# An antibody interface with a DUF2218 domain-containing protein

The starting design was an antibody Fv modelled against a largely helical surface of a DUF2218 domain-containing protein from Pseudomonadota.

Starting design: VH: EVQLVQSGAEVKKPGSSVKVSCKASGGFFLVHAISWVRQAPGQGLEWMGGILVFMDETNYAQKFQGRVTITADESTSTAYMELSSLRSEDTAVYYCARTLLVGGSLYVDSWGQGTLVTVSS VL: NFMLTQPHSVSESPGKTVTISCTRSSGSIRRYSVYWYQQRPGSAPTTVIYRNNNRASGVPDRFSGSIDSSSNSASLTISGLKTEDEADYYCQSSDLARYTLVFGGGTKLTVL

Target: MPAKQAQVSTTHASRYIKRLCKHFAHKVESTWDEQQGVTDFPFGRCVMQADGAQLALHCTADDDTQLERVCWVVTDHLERFSVAVEQGDALSVEWQAA

Co-folded model of the target and the binder:
């Protein structure tokens, strides 16, 4: 099963997990707590973990094309939220094969 | 990559509406955001708004708020832009564009061919 | 938000070098990347420079981009100017918090 992962440096990982999952829950199954979030898209899945000063992202899908779609949707929302919050993190997500 | 093919030129009367289509091919399911940009004769590029297709999230330039409606039909890989209450100054070429986010920046990676909309009495 | 200001027109002779500026009115030019599009008459724009200084596929190496933090501006430089370079050039940056694209006013390049 195709997968990609990213590690994003931030001291606000739990806050981003909540913001992302709460937003996605308007459209898809998305659940979270202080340390982890899971979002099930029609085209794949993203697992999110707060790990110290990092936000870990792990995306999976049935093929590479759908995997790219999962990664793109997650990247778009995370980076947009990181600029909009009062902390001004301006995160940049770099995906790696997993 | 992604190819964007727009509907044909239109001639409209003031006060009417126009709806322009933009069909994506190639890798459209990789395209999550479609923007609409217009260009009046002899003028520059003006962003009107965009849609994040999967989430059905729209964002409109303040100038067009209330007059523009952007929609998408993922099953046909087609985005639409409807502009209402047309005036002569709305005469322009209307482009659809795939918008990507890379490294914290939004940009256009693919443009449609443009649709000329002429508003005249 | 912000504006991107470009000169209205520039001209230069074949074989020479031209530079088109793009000045950001507020916020740091370094924080948000600048993109450059070329538009030939009657055609849709095409990307020539992405993320400040990277050439898009198929763009000749005589096209280059740069940024200057002290003047809060970006520049598109075309060396070895050819008549086929005659076009309108637009810089673009983004307001990611508002999810908007912001274009410069455009620069008409004439090759004499």
């Amino acid at each position: 099963m195709p997968a990609k992962q990213a590690q994003v440096s931030t001291t606000h990982a739990s806050r981003y997990i909540k913001r992302l999952c709460k937003h996605f829950a308007h459209k898809v199954e998305s659940t979270w707590d202080e340390q982890q979030g899971v979002t099930d898209f029609p085209f794949g899945r993203c697992v999110m973990q707060a790990d110290g000063a990092q936000l870990a992202l792990h995306c999976t899908a049935d093929d590479d094309t759908q995997l790219e779609r999962v990664c793109w949707v997650v990247t778009d929302h995370l980076e947009r939220f990181s600029v909009a919050v009062e902390q001004g993190d301006a995160l940049s997500v770099e995906w790696q094969a997993a | 990559e992604v190819q964007l093919v727009q509907s044909g030129a239109e001639v409209k009367k003031p006060g009417s509406s126009v709806k322009v289509s933009c069909k994506a091919s190639g890798g459209f399911f990789l395209v999550h955001a479609i923007s609409w940009v217009r260009q009046a004769p002899g003028q520059g590029l003006e962003w009107m708004g965009g849609i994040l297709v999967f989430m059905d999230e729209t964002n409109y330039a303040q100038k067009f708020q209330g007059r523009v409606t952007i929609t998408a039909d993922e099953s046909t890989s087609t985005a639409y832009m409807e502009l209402s209450s047309l005036r002569s100054e709305d005469t322009a070429v209307y482009y659809c564009a795939r918008t990507l986010l890379v490294g914290g920046s939004l940009y256009v990676d693919s443009w449609g061919q443009g649709t000329l909309v002429t508003v005249s009495s | 938000n912000f504006m991107l200001t470009q000169p209205h027109s520039v001209s230069e002779s074949p074989g020479k070098t031209v530079t088109i500026s793009c000045t950001r009115s507020s916020g740091s030019i370094r924080r948000y990347s600048v993109y450059w599009y070329q538009q030939r008459p009657g055609s849709a724009p095409t990307t020539v420079i992405y993320r400040n200084n990277n050439r898009a596929s198929g763009v000749p190496d005589r096209f280059s981009g740069s940024i200057d933090s002290s003047s809060n501006s970006a520049s598109l430089t075309i060396s070895g100017l050819k008549t086929e370079d005659e076009a309108d050039y637009y810089c673009q940056s983004s307001d990611l918090a508002r999810y908007t694209l912001v274009f410069g006013g455009g620069t008409k390049l004439t090759v004499l």

Heavy-chain (HC) and light-chain (LC) residues are numbered sequentially along each chain; unprefixed residues belong to the target. CDR-H1 lay against Thr65, Arg69 and Trp72, while CDR-H2 reached Lys27 and the Phe41 to Phe43 segment. CDR-H3 and the LC covered the helix from Asp76 to Val83. All structures and outcomes came from computational prediction, not from experiment.

## The aromatic patch and the acidic helix face

HC Phe54Met replaced a residue that hydrogen-bonded through backbone to Lys27 and rested against Lys27, Phe41, Pro42 and Phe43. The design was a poorer predicted binder and could not be placed reliably. Flexible methionine may have suited this aromatic patch less well.

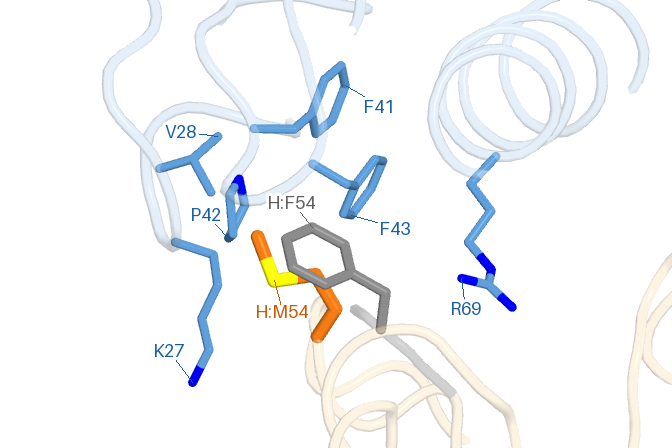
HC Phe54Met, with the old side chain gray, the new one orange, and target residues including Lys27, Phe41 and Phe43 blue. Each close-up shows one of several predicted models, with close polar atoms joined by dashes; a bond that most other predictions lack is treated as absent in the text.

HC Leu100Trp, HC Gly103Gln and LC Leu96Phe were combined. The HC residues had grazed Trp72, and Glu79 and Ser92, respectively; the LC leucine contacted Arg80 and Val83. The set was predicted to weaken binding, and no dependable pose emerged to explain why.

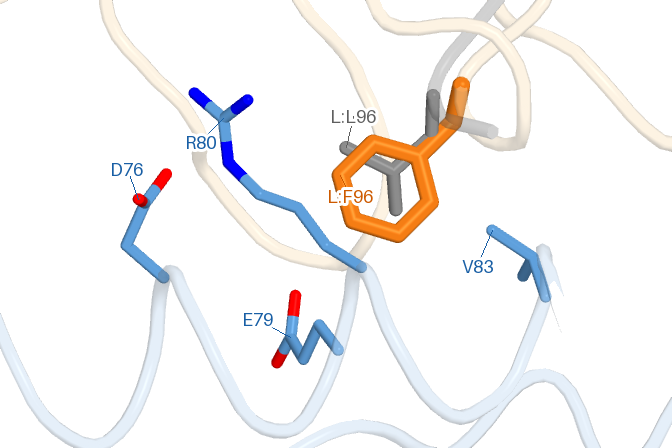
LC Leu96Phe beside target Glu79, Arg80 and Val83.

HC Asp56Glu, HC Leu100Met and HC Leu101Arg altered residues that respectively brushed Lys27, brushed Trp72 and lay against Asp76 and Glu79. This design was predicted to bind far more tightly and became the parent sequence, the basis for subsequent mutations and comparisons. HC Arg101 formed salt bridges with both acids and contacted Trp72 and Thr75, HC Glu56 paired with Lys27, and HC Met100 made no persistent contact. Charge complementarity probably helped, although no mutation was tested alone.

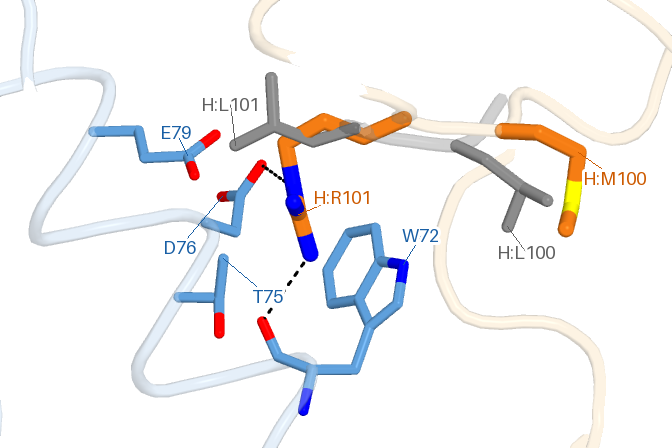
HC Leu101Arg and HC Leu100Met with target Trp72, Thr75, Asp76 and Glu79.

HC Phe54Leu, at the aromatic patch, accompanied LC Leu96Phe and LC Tyr99Trp, both at positions touching Arg80. Predicted binding was essentially unchanged, and the parent sequence was retained. HC Leu54 met Phe43, Arg69 and Val73, both LC residues kept Arg80, and LC Phe96 added Glu79. HC Met55 took over the Lys27 hydrogen bond and Phe41 contact, perhaps compensating for the missing ring.

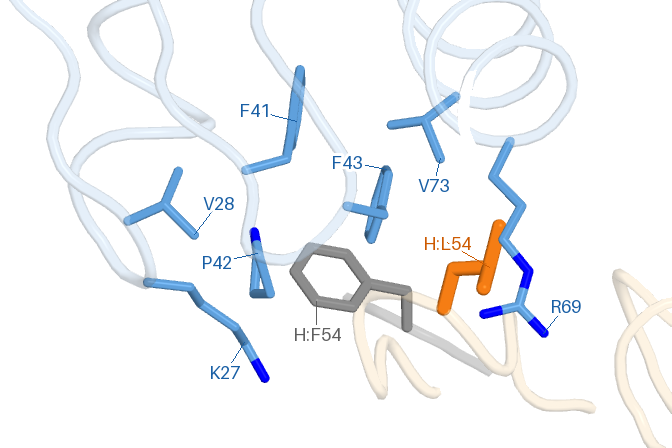
HC Phe54Leu among target Lys27, Phe43, Arg69 and Val73.

## CDR-H1 and the surroundings of Trp72

HC His32Leu removed an imidazole lying against Arg69 and Trp72. It was predicted to impair binding greatly. The resulting pose was uncertain, but the site plausibly favored a side chain both flat and polar.

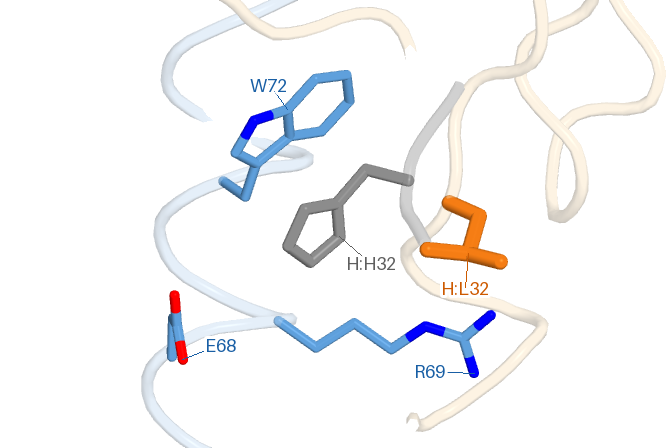
HC His32Leu, superimposed on the parent pose, near target Glu68, Arg69 and Trp72.

HC Leu52Asn, HC Phe54Thr and LC Ala97Trp changed the partners of Trp72, the aromatic patch, and Val83 and Ala84, respectively. The result was a much poorer predicted binder with no reliable placement. Loss of hydrophobic surface in CDR-H2 may have contributed.

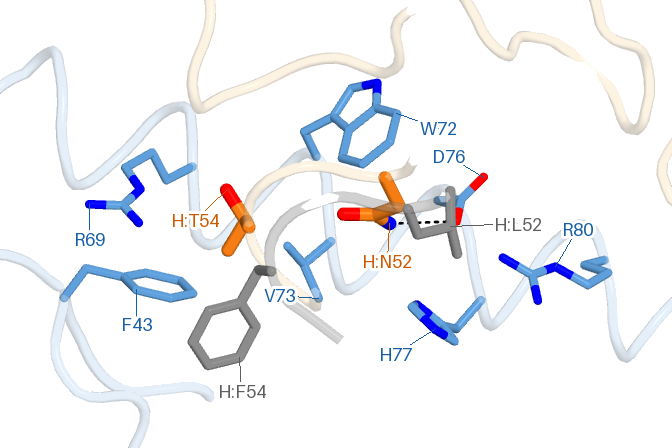
HC Phe54Thr and HC Leu52Asn near target Phe43, Arg69 and Trp72.

HC Leu30Ile and LC Leu96Glu replaced one leucine skimming Thr65 and Glu68 and another resting on Arg80. The design was predicted to bind much more weakly. Its contacts were unresolved, though the new carboxylate might have been repelled by nearby Glu79.

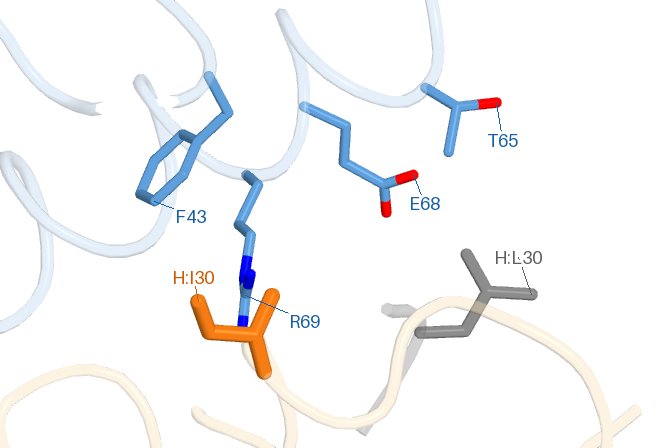
HC Leu30Ile, overlaid on the parent pose, beside target Thr65, Glu68 and Arg69.

HC His32Asn and HC Leu52Ser altered two partners of Trp72, while HC Met55Glu altered one of Phe24 and Lys27. Together they were predicted to weaken binding sharply. No trustworthy pose remained, possibly because the polar replacements covered the target's aromatic rings poorly.

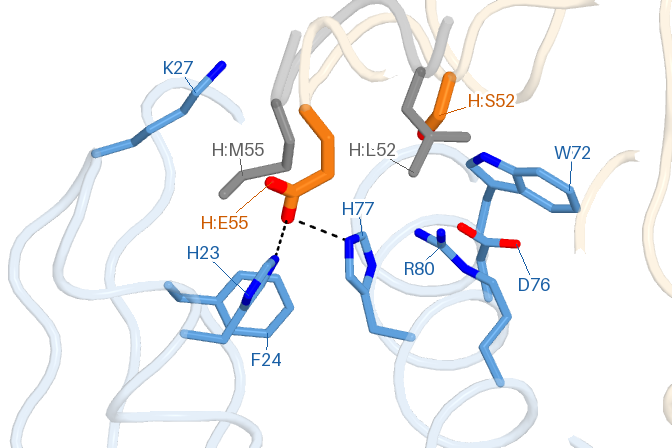
HC Met55Glu and HC Leu52Ser with target Phe24, Lys27 and Trp72.

HC Phe29Gln exchanged a ring that touched Thr65, Gln66 and Arg69. This design was a better predicted binder and became the parent sequence. The glutamine kept only Thr65, while HC Ala33 regained contact with Trp72. An amide may have suited this polar stretch better than a phenyl group.

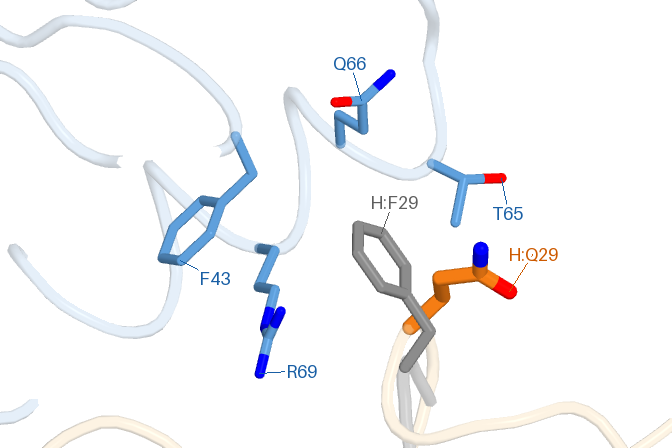
HC Phe29Gln beside target Thr65, Gln66 and Arg69.

HC His32Arg again replaced the histidine against Arg69 and Trp72. The mutation was predicted to impair binding. Arginine kept both partners, but HC Ala33 lost Trp72 and HC Phe54 lost its Lys27 hydrogen bond. A longer, positive side chain beside Arg69 may have disturbed the fit.

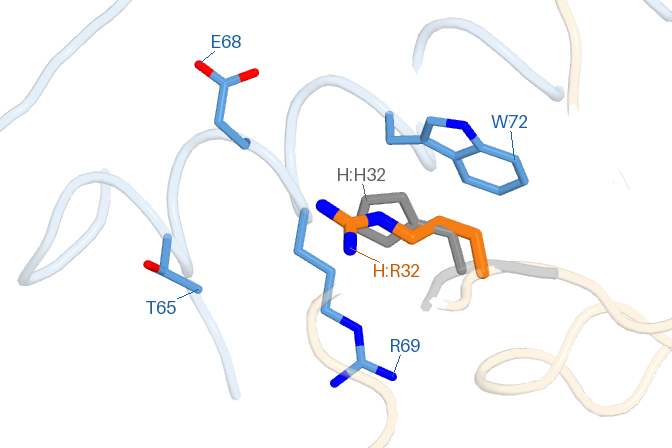
HC His32Arg with target Glu68, Arg69 and Trp72.

## The charged contacts of CDR-H2 and CDR-H3

HC Gln29Tyr, at Thr65, was paired with HC Arg101Met, at the salt bridges to Asp76 and Glu79. The design was predicted to bind more weakly. Tyrosine still touched Thr65 and methionine lay against Thr75 and Asp76, so lost charge pairing was a likely, though not isolated, cause.

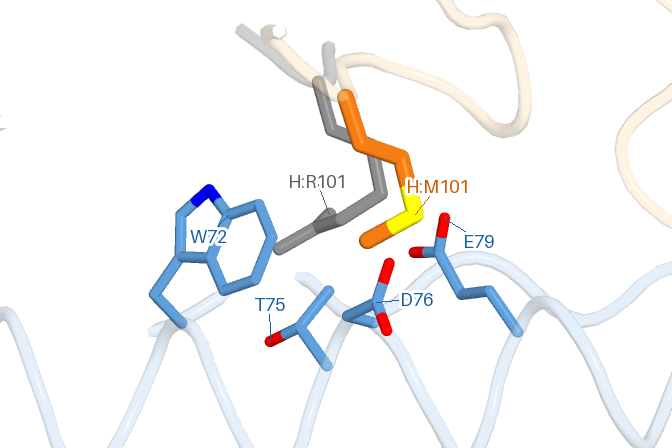
HC Arg101Met near target Thr75, Asp76 and Glu79.

HC Leu52Asn, HC Met55Asp and HC Arg101Asn changed residues contacting Trp72, Phe24 and Lys27, and the acidic pair, respectively. A far poorer predicted binder resulted. HC Asn52 retained Trp72, HC Asp55 hydrogen-bonded to His23 and His77, and HC Asn101 to Asp76. These bonds apparently could not replace the lost salt bridges and packing around Lys27.

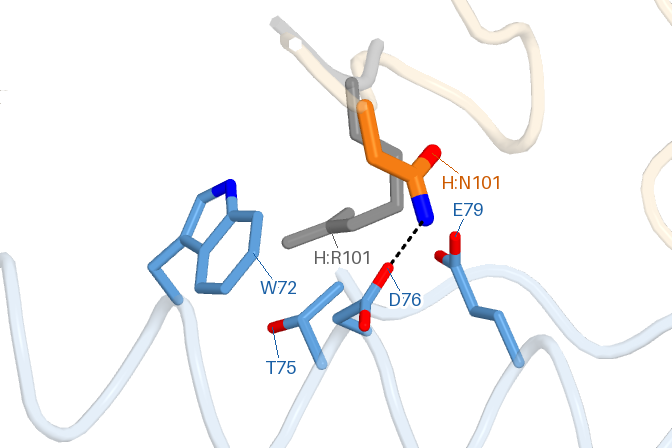
HC Arg101Asn beside target Trp72, Asp76 and Glu79.

HC Phe54Leu recurred at the aromatic patch with HC Glu57Asp and LC Leu96Val. The glutamate had engaged His23, His77 and Arg80, and the LC leucine Glu79 and Arg80. The combination was predicted to weaken binding greatly. HC Leu54 touched Phe43 and Arg69, and LC Val96 touched Arg80 and Val83. HC Asp57 kept both histidines but traded Arg80 for Lys27, which lost its bridge to HC Glu56. Since HC Leu54 had been tolerated in another combination, this rearrangement may have mattered.

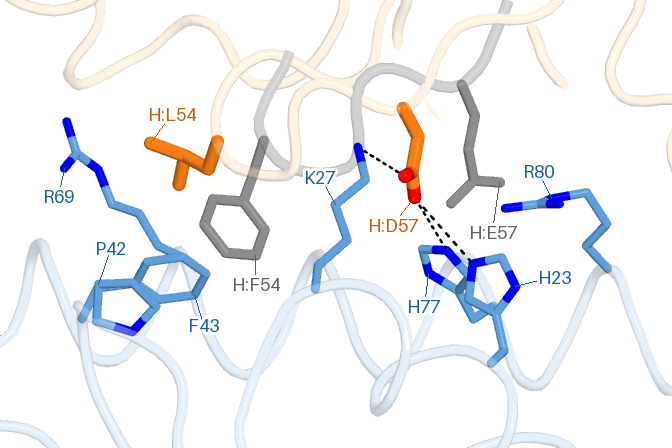
HC Phe54Leu and HC Glu57Asp among target His23, Lys27, Phe43, His77 and Arg80.

## The edges of the interface

HC Phe28Glu and LC Ala97Met replaced residues making glancing contact with Arg69 and firmer contact with Val83, respectively. The design was predicted to bind far more weakly. The glutamate found no stable partner and the methionine added Ala84, while HC Ala33 lost Trp72 and LC Leu96 lost Glu79. These modest shifts did not explain so large an effect.

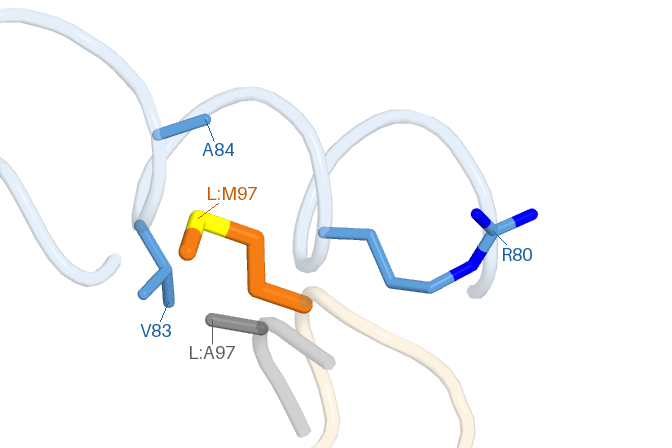
LC Ala97Met near target Arg80, Val83 and Ala84.

HC Gly104Arg and LC Leu96Trp changed a glycine just reaching Glu79 and a leucine against Glu79 and Arg80. The pair was predicted to strengthen binding and was kept. The arginine contacted Ala90 and hydrogen-bonded to the backbone of Ala90 and Leu91, while the tryptophan spanned Glu79, Arg80 and Val83. Either extension may have outweighed the contacts that HC Arg101 lost with Trp72 and Thr75.

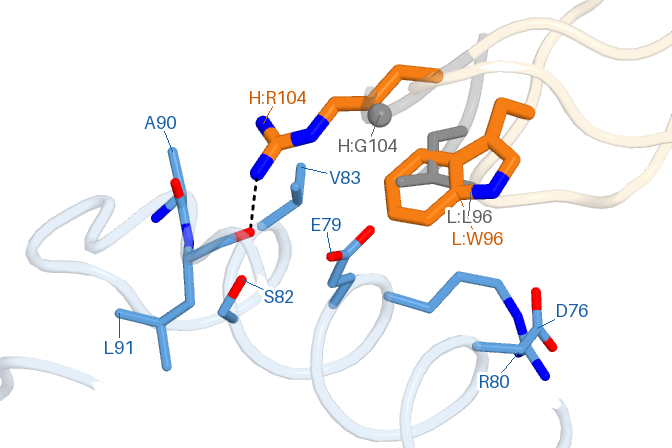
LC Leu96Trp and HC Gly104Arg with target Glu79, Arg80, Val83, Ala90 and Leu91.

## The interface as a whole

The best design carried HC Phe29Gln, HC Asp56Glu, HC Leu100Met, HC Leu101Arg, HC Gly104Arg and LC Leu96Trp. It was a far better predicted binder than the starting design, with a confidently modelled interface.

Final design: VH: EVQLVQSGAEVKKPGSSVKVSCKASGGFQLVHAISWVRQAPGQGLEWMGGILVFMEETNYAQKFQGRVTITADESTSTAYMELSSLRSEDTAVYYCARTMRVGRSLYVDSWGQGTLVTVSS VL: NFMLTQPHSVSESPGKTVTISCTRSSGSIRRYSVYWYQQRPGSAPTTVIYRNNNRASGVPDRFSGSIDSSSNSASLTISGLKTEDEADYYCQSSDWARYTLVFGGGTKLTVL

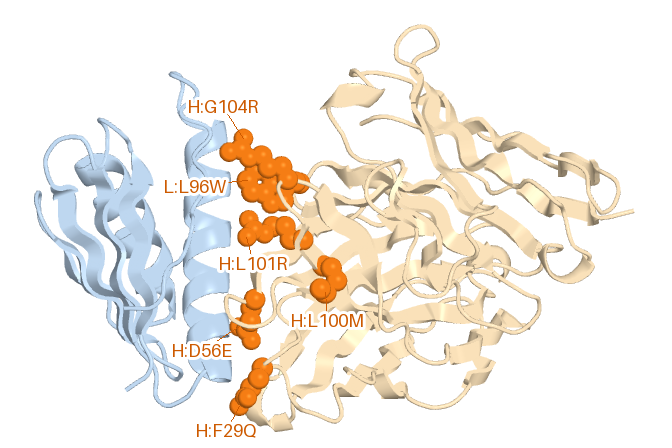
The final complex, with the target pale blue, the binder pale orange and the mutated side chains as orange spheres.

The predictions favored hydrophobic residues at HC 52, 54 and 55 against the target's aromatic rings, flanked by complementary charges: arginine at HC 101 for Asp76 and Glu79, and glutamate at HC 56 for Lys27. Glutamate at HC 57 held His23 and His77, while arginine at HC 104 and tryptophan at LC 96 jointly extended the interface. Only the preferences for HC Gln29, HC His32 and HC Phe54 rested on single mutations; the others were inferred from combinations. The predictions disfavored replacing HC His32, and also designs that neutralized HC 101, made the hydrophobic CDR-H2 positions polar, or placed glutamate at HC 28 or LC 96.